The site considered here, on an ANTAR domain-containing protein from Rhodococcus, is a helical surface where nonpolar side chains lie close to acidic ones. A binder must cover the former without burying the latter away from water or a polar partner. Substitutions were made in a 119-residue nanobody, and each mutant was compared with the parent sequence, meaning the best design up to that point. All structures and outcomes were computed, and none was measured.

Target sequence: MTIEAHRDTRATRHLSALDAAIQILITARGSSYSADQAFDELLDSSMRHQVDVGDLAEALADLADGMHPDADDHRRARDVATREWGALLPGDTG

Starting nanobody: QVKLQESGGGLVQPGGSLRLSCASSVPVSDLFYEGWYRQAPGKQRELVAGIMINGHIRYADSVKGRFTISRDDAKNTVFLQMNSLTTEDTAVYYCNALHLTDTGLDNYWGQGTQVTVSS

Predicted starting complex, target first:
């Protein structure tokens, strides 16, 4: 059992991002919106835009935190997340 | 790389039943998620049923009580049992899977199987 390698892999980051993105959607859409519905929404968005679902989950988490990462390697995922969920999330923090 | 192959589609009369199969090139017990989606002509692809690695199952409202998703680890296959079919169920049905690997959470689709409900 190799614990240390799995804690820091891309797979670990994607799984954490997926959990966060699901929670963000549940919070934003209300108490009757389930984790399953949130997962299906992420997967559907990933399919329609041909963006890796893990990258998309990271982009949604960043959008919800108000972050604008400088790296361009996930620009399409960030653009998709903004288009899909920008209006859903609180864009007015003041 | 995961390969998914759907089978079991065909022509059936209203009120009939079909059983769709999605065979996986990796153990289905290792898939984070496996689901069935369908697309009718001129419509967007929609969820039919899904099963998470932890056994949690979801159905679209339009199929609840009529369709059953199940996973058979010994056969490396996820099934969709479709009962009480109507013409509204006519579509191409796609199997979908998410596989967690060291490189990330990878998304895979089968090629689809046609289901036609017609008298």
């Amino acid at each position: 059992m190799t614990i240390e390698a799995h804690r820091d892999t891309r797979a670990t980051r994607h799984l954490s991002a997926l959990d966060a993105a699901i929670q963000i959607l549940i919070t934003a859409r209300g108490s009757s919106y389930s984790a399953d519905q949130a997962f299906d929404e992420l997967l559907d968005s990933s399919m329609r835009h041909q963006v890796d679902v893990g990258d998309l989950a990271e982009a949604l988490a960043d959008l919800a935190d108000g972050m604008h990462p400088d790296a361009d390697d996930h620009r399409r995922a960030r653009d998709v997340a903004t288009r899909e969920w920008g209006a859903l999330l609180p864009g007015d923090t003041g | 790389q995961v390969k998914l192959q759907e089978s079991g589609g065909g022509l059936v009369q209203p009120g009939g039943s079909l059983r769709l199969s999605c065979a996986s090139s990796v153990p289905v017990s290792d898939l984070f998620y496996e689901g069935w989606y369908r697309q009718a002509p001129g419509k967007q692809r929609e969820l039919v049923a899904g099963i998470m690695i932890n056994g949690h199952i979801r159905y679209a409202d339009s199929v609840k009580g009529r369709f059953t998703i199940s996973r058979d680890d010994a056969k490396n296959t996820v099934f969709l049992q479709m009962n009480s079919l109507t013409t509204e169920d006519t579509a191409v049905y796609y199997c979908n899977a998410l596989h967690l690997t060291d490189t990330g959470l990878d998304n895979y689709w089968g090629q689809g199987t046609q289901v036609t409900v017609s008298s």

Residues are numbered sequentially along each chain, not by an antibody scheme.

## Mutant 1: Met52 to Gln

Met52, in the binder's CDR2, was replaced with Gln. It had no assignable contacts, because the starting nanobody could not be placed reliably on the target. According to the structural model, the substitution greatly increased binding. Gln52 lay against target Phe39 and hydrogen-bonded to target Asp40 and the backbone of Asp36. Its amide probably supplied polar anchoring that the Met thioether could not. This mutant became the parent sequence.

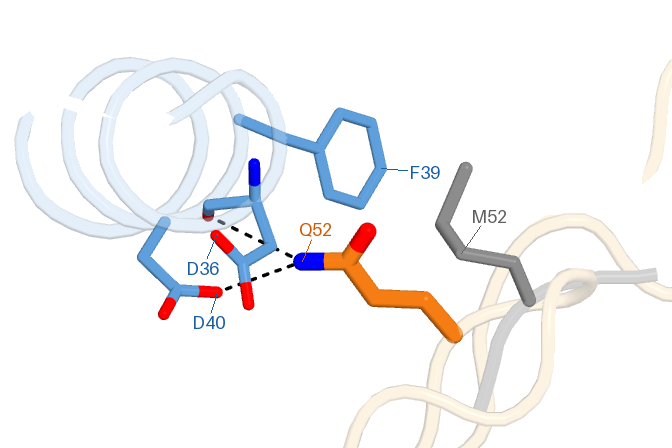
Met52 to Gln beside target Asp36, Phe39 and Asp40, with the old side chain gray, the new one orange and target residues blue. Dashes in these pictures mark polar contacts in a single prediction; the discussion ignores those that don't recur across predictions.

## Mutant 2: Arg58 to Tyr, Gly104 to Thr

Binder Arg58 (CDR2), which formed a salt bridge with target Asp40, became Tyr. Gly104 (CDR3), which grazed target Arg10, Ala11 and His14, became Thr. After these substitutions, the binder was predicted to bind far more loosely, and no reliable pose emerged. Loss of the charge pair or crowding at position 104 could have been responsible. Neither substitution was retained.

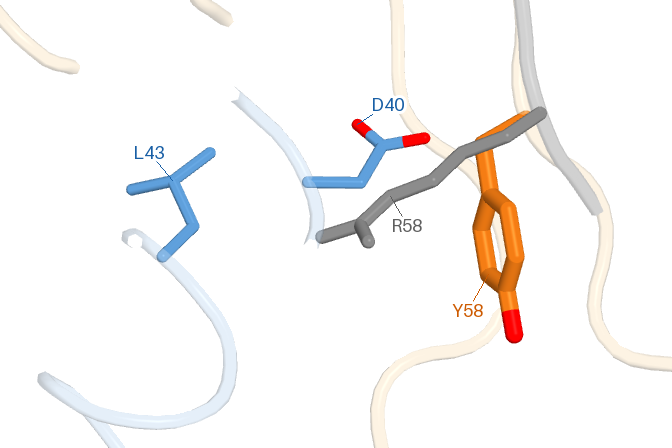
Arg58 to Tyr, with the mutant laid onto the earlier pose near target Asp40 and Leu43.

## Mutant 3: Leu98 to Phe, Leu100 to Val

In CDR3, Leu98 rested on target Phe39 and Val53, and Leu100 on target Ala11 and Leu15. They were changed to Phe and Val, respectively. This mutant was expected to bind far less avidly than the parent sequence and could not be positioned with confidence. Both side chains remained nonpolar, which suggested that size or shape mattered at one or both positions. The parent was kept.

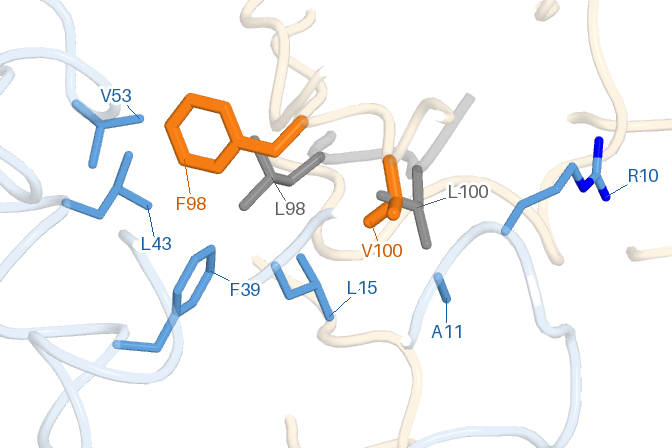
Leu98 to Phe and Leu100 to Val among target Arg10, Ala11, Leu15, Phe39, Leu43 and Val53.

## Mutant 4: Leu98 to Asp

Binder Leu98, the partner of target Phe39 and Val53, was replaced with Asp alone. In the model, binding decreased sharply, again leaving no dependable pose. A carboxylate is costly to strip of water, and these nonpolar neighbours presumably offered nothing in return. Leu98 was retained.

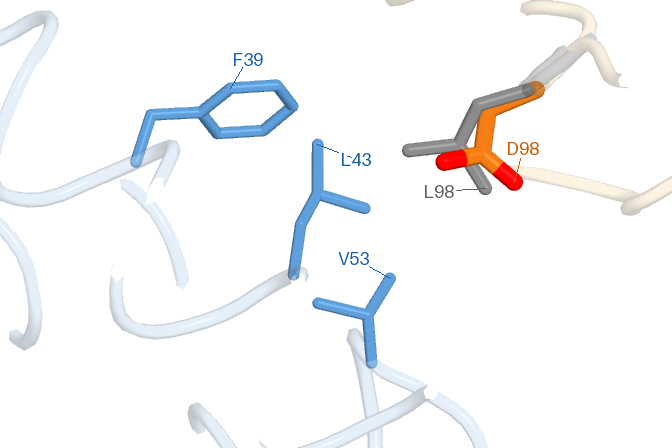
Leu98 to Asp, with the mutant laid onto the earlier pose near target Phe39, Leu43 and Val53.

## Mutant 5: Asp102 to Glu, Asp106 to Gln

In CDR3, Asp102, which brushed target Arg10 and Ala11, became Glu, and Asp106, which sat close to target Asp52, became Gln. After both changes, the binder was predicted to bind more tightly. Glu102 only grazed Ala11, and Gln106 had no persistent contact. Relief of repulsion from Asp52 was a plausible cause, although neither substitution was tested alone. Both were carried forward.

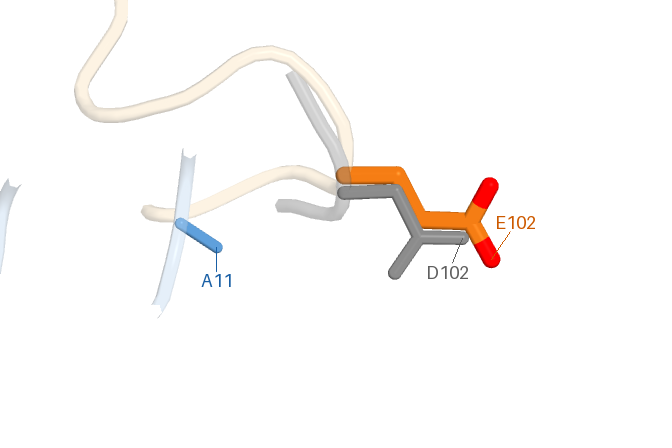
Asp102 to Glu beside target Ala11.

## Mutant 6: His56 to Gly

Binder His56 (CDR2), which lay against target Asp36 and hydrogen-bonded to it, was replaced with Gly. The mutant was expected to bind much less avidly than the parent. Gly56 made no lasting contact, and Gln52 lost its hold on target Asp36, Phe39 and Asp40. Binder Arg58 now met Asp36 and Phe39, while framework Arg45 reached target Met47. The ring had probably helped to seat CDR2, and it was kept.

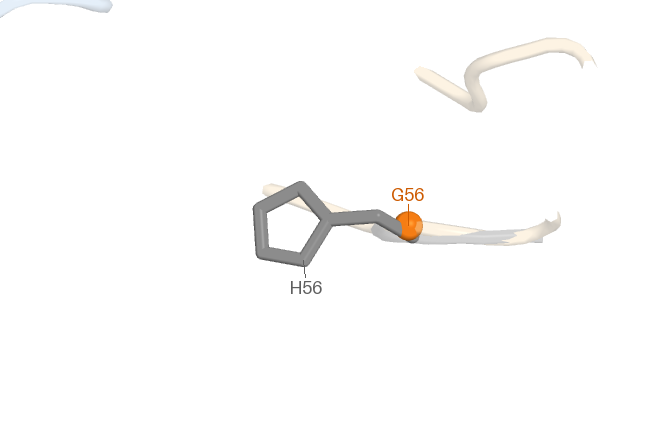
His56 to Gly, with the old binder laid onto the new pose and no target residue close enough to draw.

## Mutant 7: Leu100 to Val

Binder Leu100, in contact with target Ala11 and Leu15, was changed to Val, this time alone. According to the structural model, binding fell steeply. Val100 made only marginal contact with Ala11 and no longer reached Leu15. Gln52 again lost its contacts, while binder Arg58 met target Asp36 and binder Leu98 met target Leu43. Val appeared too short to hold the original arrangement, which could also account for mutant 3. The parent was unchanged.

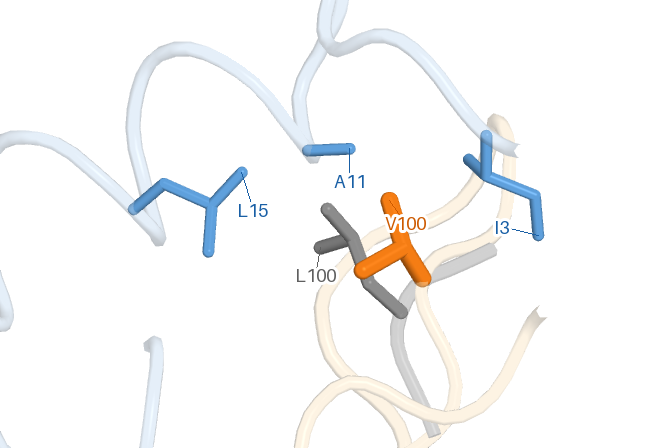
Leu100 to Val near target Ile3, Ala11 and Leu15.

## Mutant 8: Phe32 to Trp, Glu102 to Ser

Binder Phe32 (CDR1), which covered target Leu15 and Leu18, became Trp, and Glu102, at the edge of target Ala11, became Ser. After these substitutions, predicted binding was much looser. Trp32 kept both leucines and added target Phe39, while Ser102 skimmed target Thr9, Arg10 and Ala11. Gln52 was dislodged, and Arg45 and Arg58 settled against target Met47 and Asp36, respectively. The larger indole may have displaced CDR2, but a role for Ser102 could not be excluded. Both changes were discarded.

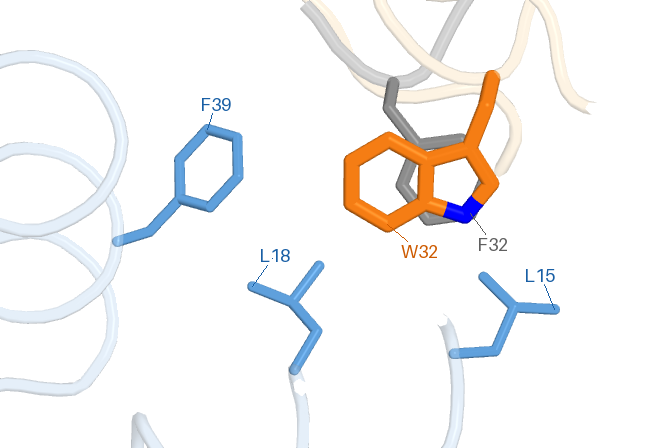
Phe32 to Trp with target Leu15, Leu18 and Phe39.

## Mutant 9: Thr101 to Glu

Binder Thr101 (CDR3), in slight contact with target Ala11, was replaced with Glu. This mutant was expected to bind more avidly than the parent. Glu101 still only grazed Ala11, and binder Tyr33 lost contact with target Phe39, so the contacts did not explain the gain. The mutant became the new parent sequence.

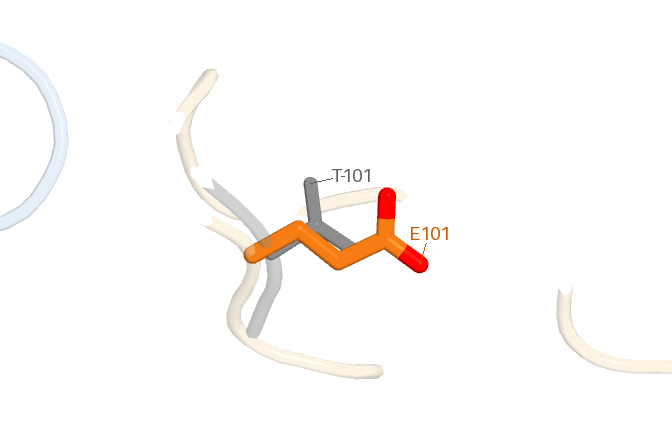
Thr101 to Glu, with no target residue close enough to draw.

## Mutant 10: Phe32 to Leu, Thr103 to Ser

Binder Phe32, over target Leu15 and Leu18, became Leu, and Thr103 (CDR3), which brushed target Arg10, became Ser. In the model, binding was essentially unaffected. Leu32 touched target Leu18 and Phe39 only lightly, Ser103 formed a backbone hydrogen bond with Arg10, and binder Leu105 gained contact with target Gly54. Small gains and losses may have cancelled. The parent was kept.

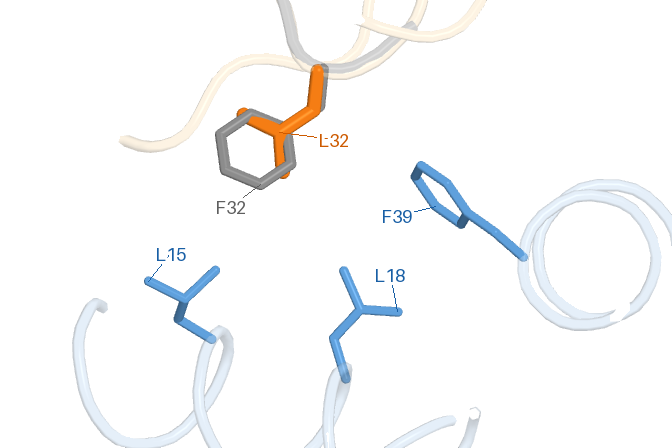
Phe32 to Leu with target Leu15, Leu18 and Phe39.

## Mutant 11: Ile57 to Lys

Binder Ile57 (CDR2), which had no persistent target contact, was replaced with Lys. Afterwards, the binder was predicted to bind about as before. Lys57 was equally uninvolved, although neighbouring Arg58 gained a hydrogen bond to the backbone of target Asp40. The added charge probably lay too far from the target's acids to help, and it was not adopted.

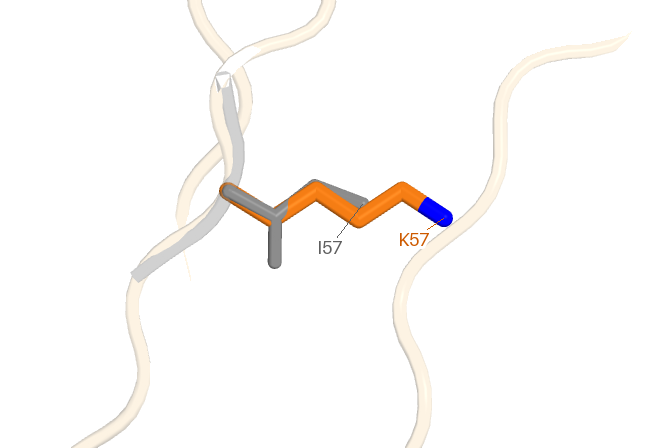
Ile57 to Lys, with no target residue near enough to be shown.

## Mutant 12: Asn54 to Ser

Binder Asn54 (CDR2), hydrogen-bonded to target Asp36, was changed to Ser. The mutant was expected to bind about as well as the parent. Ser54 preserved the bond, suggesting that a small hydroxyl could serve in place of the amide. Asn54 stayed in the parent.

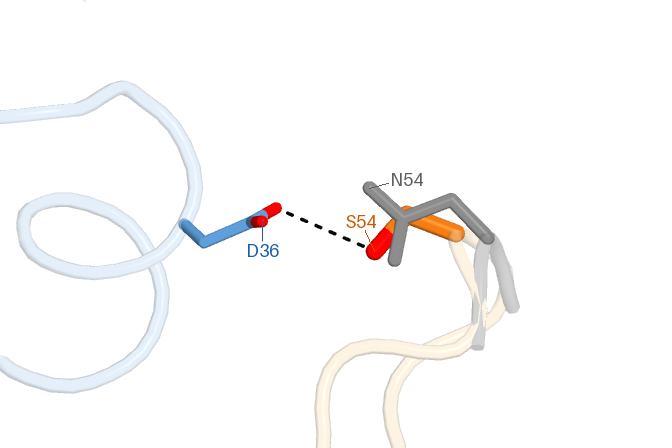
Asn54 to Ser beside target Asp36.

## Mutant 13: Phe32 to Leu, Asn54 to Ser

Leu replaced binder Phe32, the partner of target Leu15 and Leu18, and Ser replaced Asn54, a partner of target Asp36. According to the structural model, the pair made little difference to binding. Ser54 again bonded to Asp36, while Leu32 left the leucines for target Phe39. A smaller nonpolar residue could apparently find other support on this patch. Neither change was carried forward.

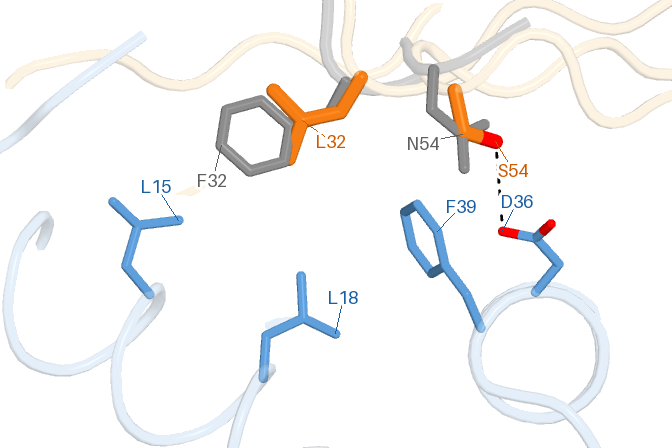
Phe32 to Leu and Asn54 to Ser with target Leu15, Leu18, Asp36 and Phe39.

## Mutant 14: His56 to Tyr

Binder His56, which in this parent rested on target Asp36 and hydrogen-bonded to both Asp36 and Asp40, became Tyr. After the substitution, predicted binding was much the same. Tyr56 lay against Asp36 but made neither hydrogen bond. Taken with the Gly mutant, this suggested that the ring's bulk mattered more than its hydrogen bonds. His56 was retained.

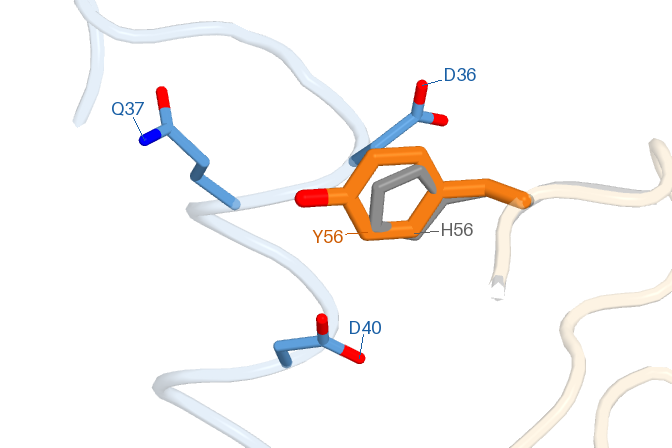
His56 to Tyr near target Asp36, Gln37 and Asp40.

## Mutant 15: Asn107 to Asp

Binder Asn107 (CDR3), which skimmed target Met47, was replaced with Asp. This mutant was expected to bind about as avidly as the parent. Asp107 brushed target Ser46 instead, and its charge was probably tolerated because it stayed at the rim. The parent was unchanged.

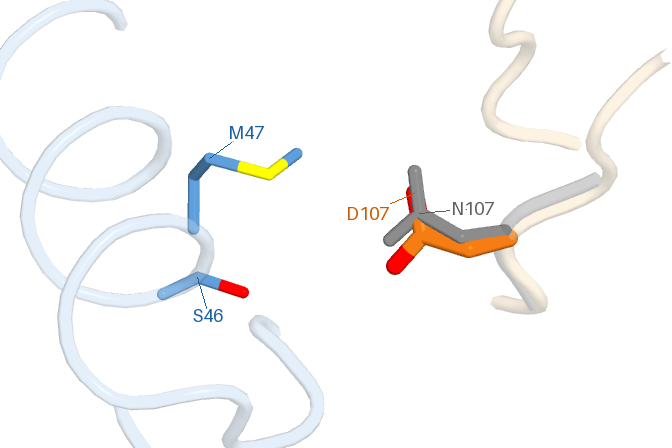
Asn107 to Asp near target Ser46 and Met47.

## Mutant 16: Thr103 to Ser

Binder Thr103, in light contact with target Arg10, was changed to Ser alone. The model left binding roughly unchanged. The backbone hydrogen bond to Arg10 reappeared but seemed to add little, perhaps because water competes well at such an edge. Ser103 was not adopted.

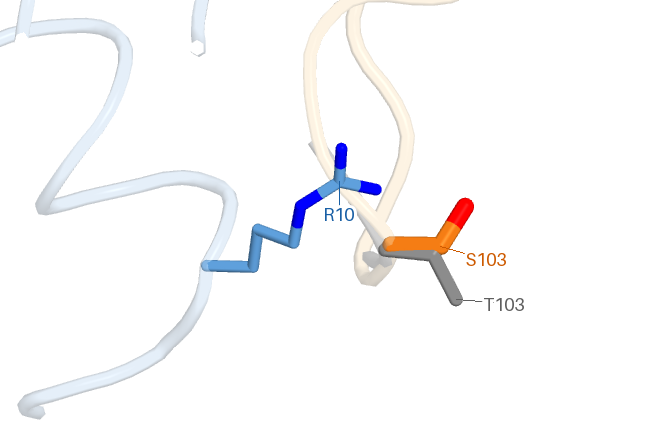
Thr103 to Ser beside target Arg10.

## Mutant 17: Tyr33 to Asn

Binder Tyr33 (CDR1), which lay against target Leu43, was replaced with Asn. After this change, the binder was predicted to bind far more loosely. Asn33 contacted both target Phe39 and Leu43, so lost contacts were not the explanation. A small polar amide was probably a poor substitute for an aromatic ring against these nonpolar residues. Tyr33 was kept.

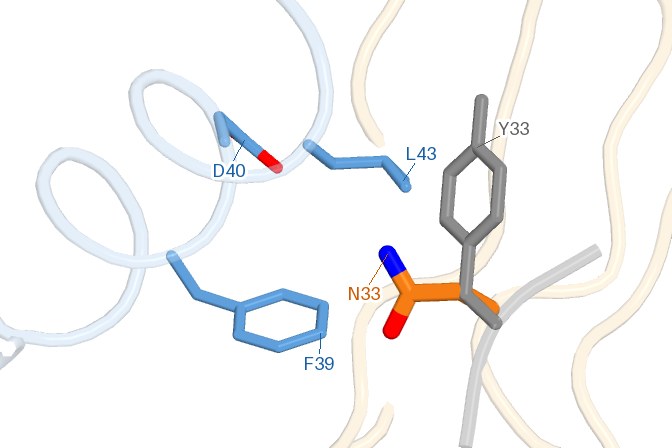
Tyr33 to Asn with target Phe39, Asp40 and Leu43.

## Mutant 18: His56 to Tyr, Ile57 to Lys

Binder His56, bonded to target Asp36 and Asp40, became Tyr, and Ile57, which lacked a regular partner, became Lys. The mutant was expected to bind about as well as the parent. As in the single mutants, Tyr56 rested on Asp36 and Lys57 made no lasting contact, so the two appeared to act independently. The parent was retained.

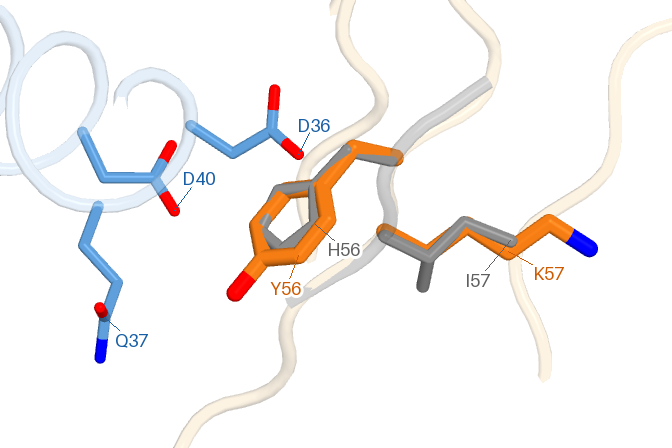
His56 to Tyr and Ile57 to Lys near target Asp36, Gln37 and Asp40.

## Mutant 19: Gln52 to Lys

Binder Gln52, which lay against target Asp36 and Phe39 and hydrogen-bonded to Asp40 and the Asp36 backbone, was changed to Lys. According to the structural model, binding decreased. Lys52 kept Phe39 and formed a salt bridge with Asp40, but lost Asp36. Binder Asn54 also lost its bond to Asp36, and Tyr33 gained contact with Phe39 as Leu98 lost it. The neutral amide, bridging two partners, apparently suited this position better than a positive charge. Gln52 was kept.

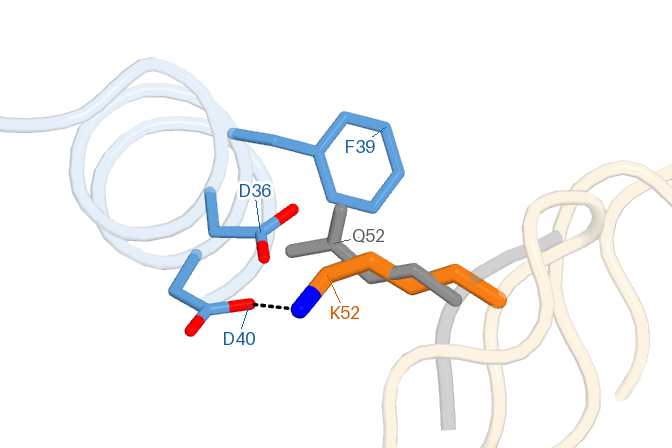
Gln52 to Lys with target Asp36, Phe39 and Asp40.

## Final design

The best design was mutant 9, carrying Met52 to Gln, Thr101 to Glu, Asp102 to Glu and Asp106 to Gln. It had a confidently modelled interface and was predicted to bind far better than the starting nanobody.

Final sequence: QVKLQESGGGLVQPGGSLRLSCASSVPVSDLFYEGWYRQAPGKQRELVAGIQINGHIRYADSVKGRFTISRDDAKNTVFLQMNSLTTEDTAVYYCNALHLEETGLQNYWGQGTQVTVSS

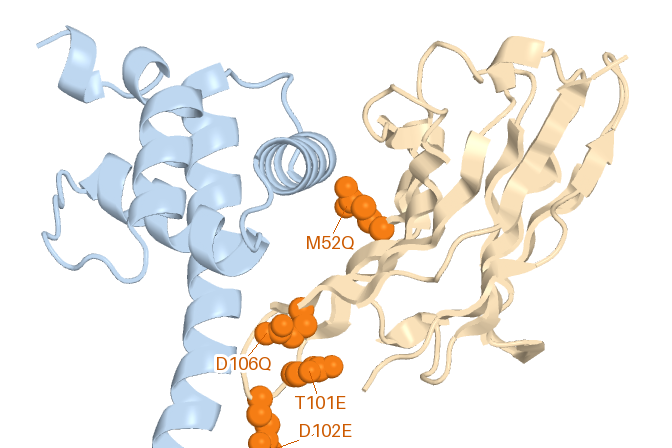
The final complex, with the target pale blue, the binder pale orange and side chains that differ from the start as orange spheres.

## Preferences of the target

The predictions favored polar CDR2 side chains against the target's acidic patch. Gln was preferred to Met or Lys at binder position 52, with a hydrogen-bond donor (Asn or Ser) at 54 and a ring (His or Tyr) at 56. Arg58 paired with target Asp40 and Asp44 in the final model, although it was never changed alone.

On the nonpolar surface, the predictions favored Leu98 against target Phe39 and Val53, Leu100 against Ala11 and Leu15, and Tyr33 against Leu43. Binder position 32 accepted Phe or Leu. Binder Leu105 met target His14 and Val53, and framework Tyr37 and Trp109 covered target Met47, but these three were untested. Glu was favored at 101 for unclear reasons, as was the combination of Glu102 and Gln106, while positions 57, 103 and 107 tolerated the changes tried.

The predictions argued against Asp at 98, Val at 100, Asn at 33 and Gly at 56 and, less certainly, against Trp at 32 or an acid near target Asp52. An added contact or salt bridge brought no predicted benefit when it came at the expense of the hydrogen bonds made by binder Gln52.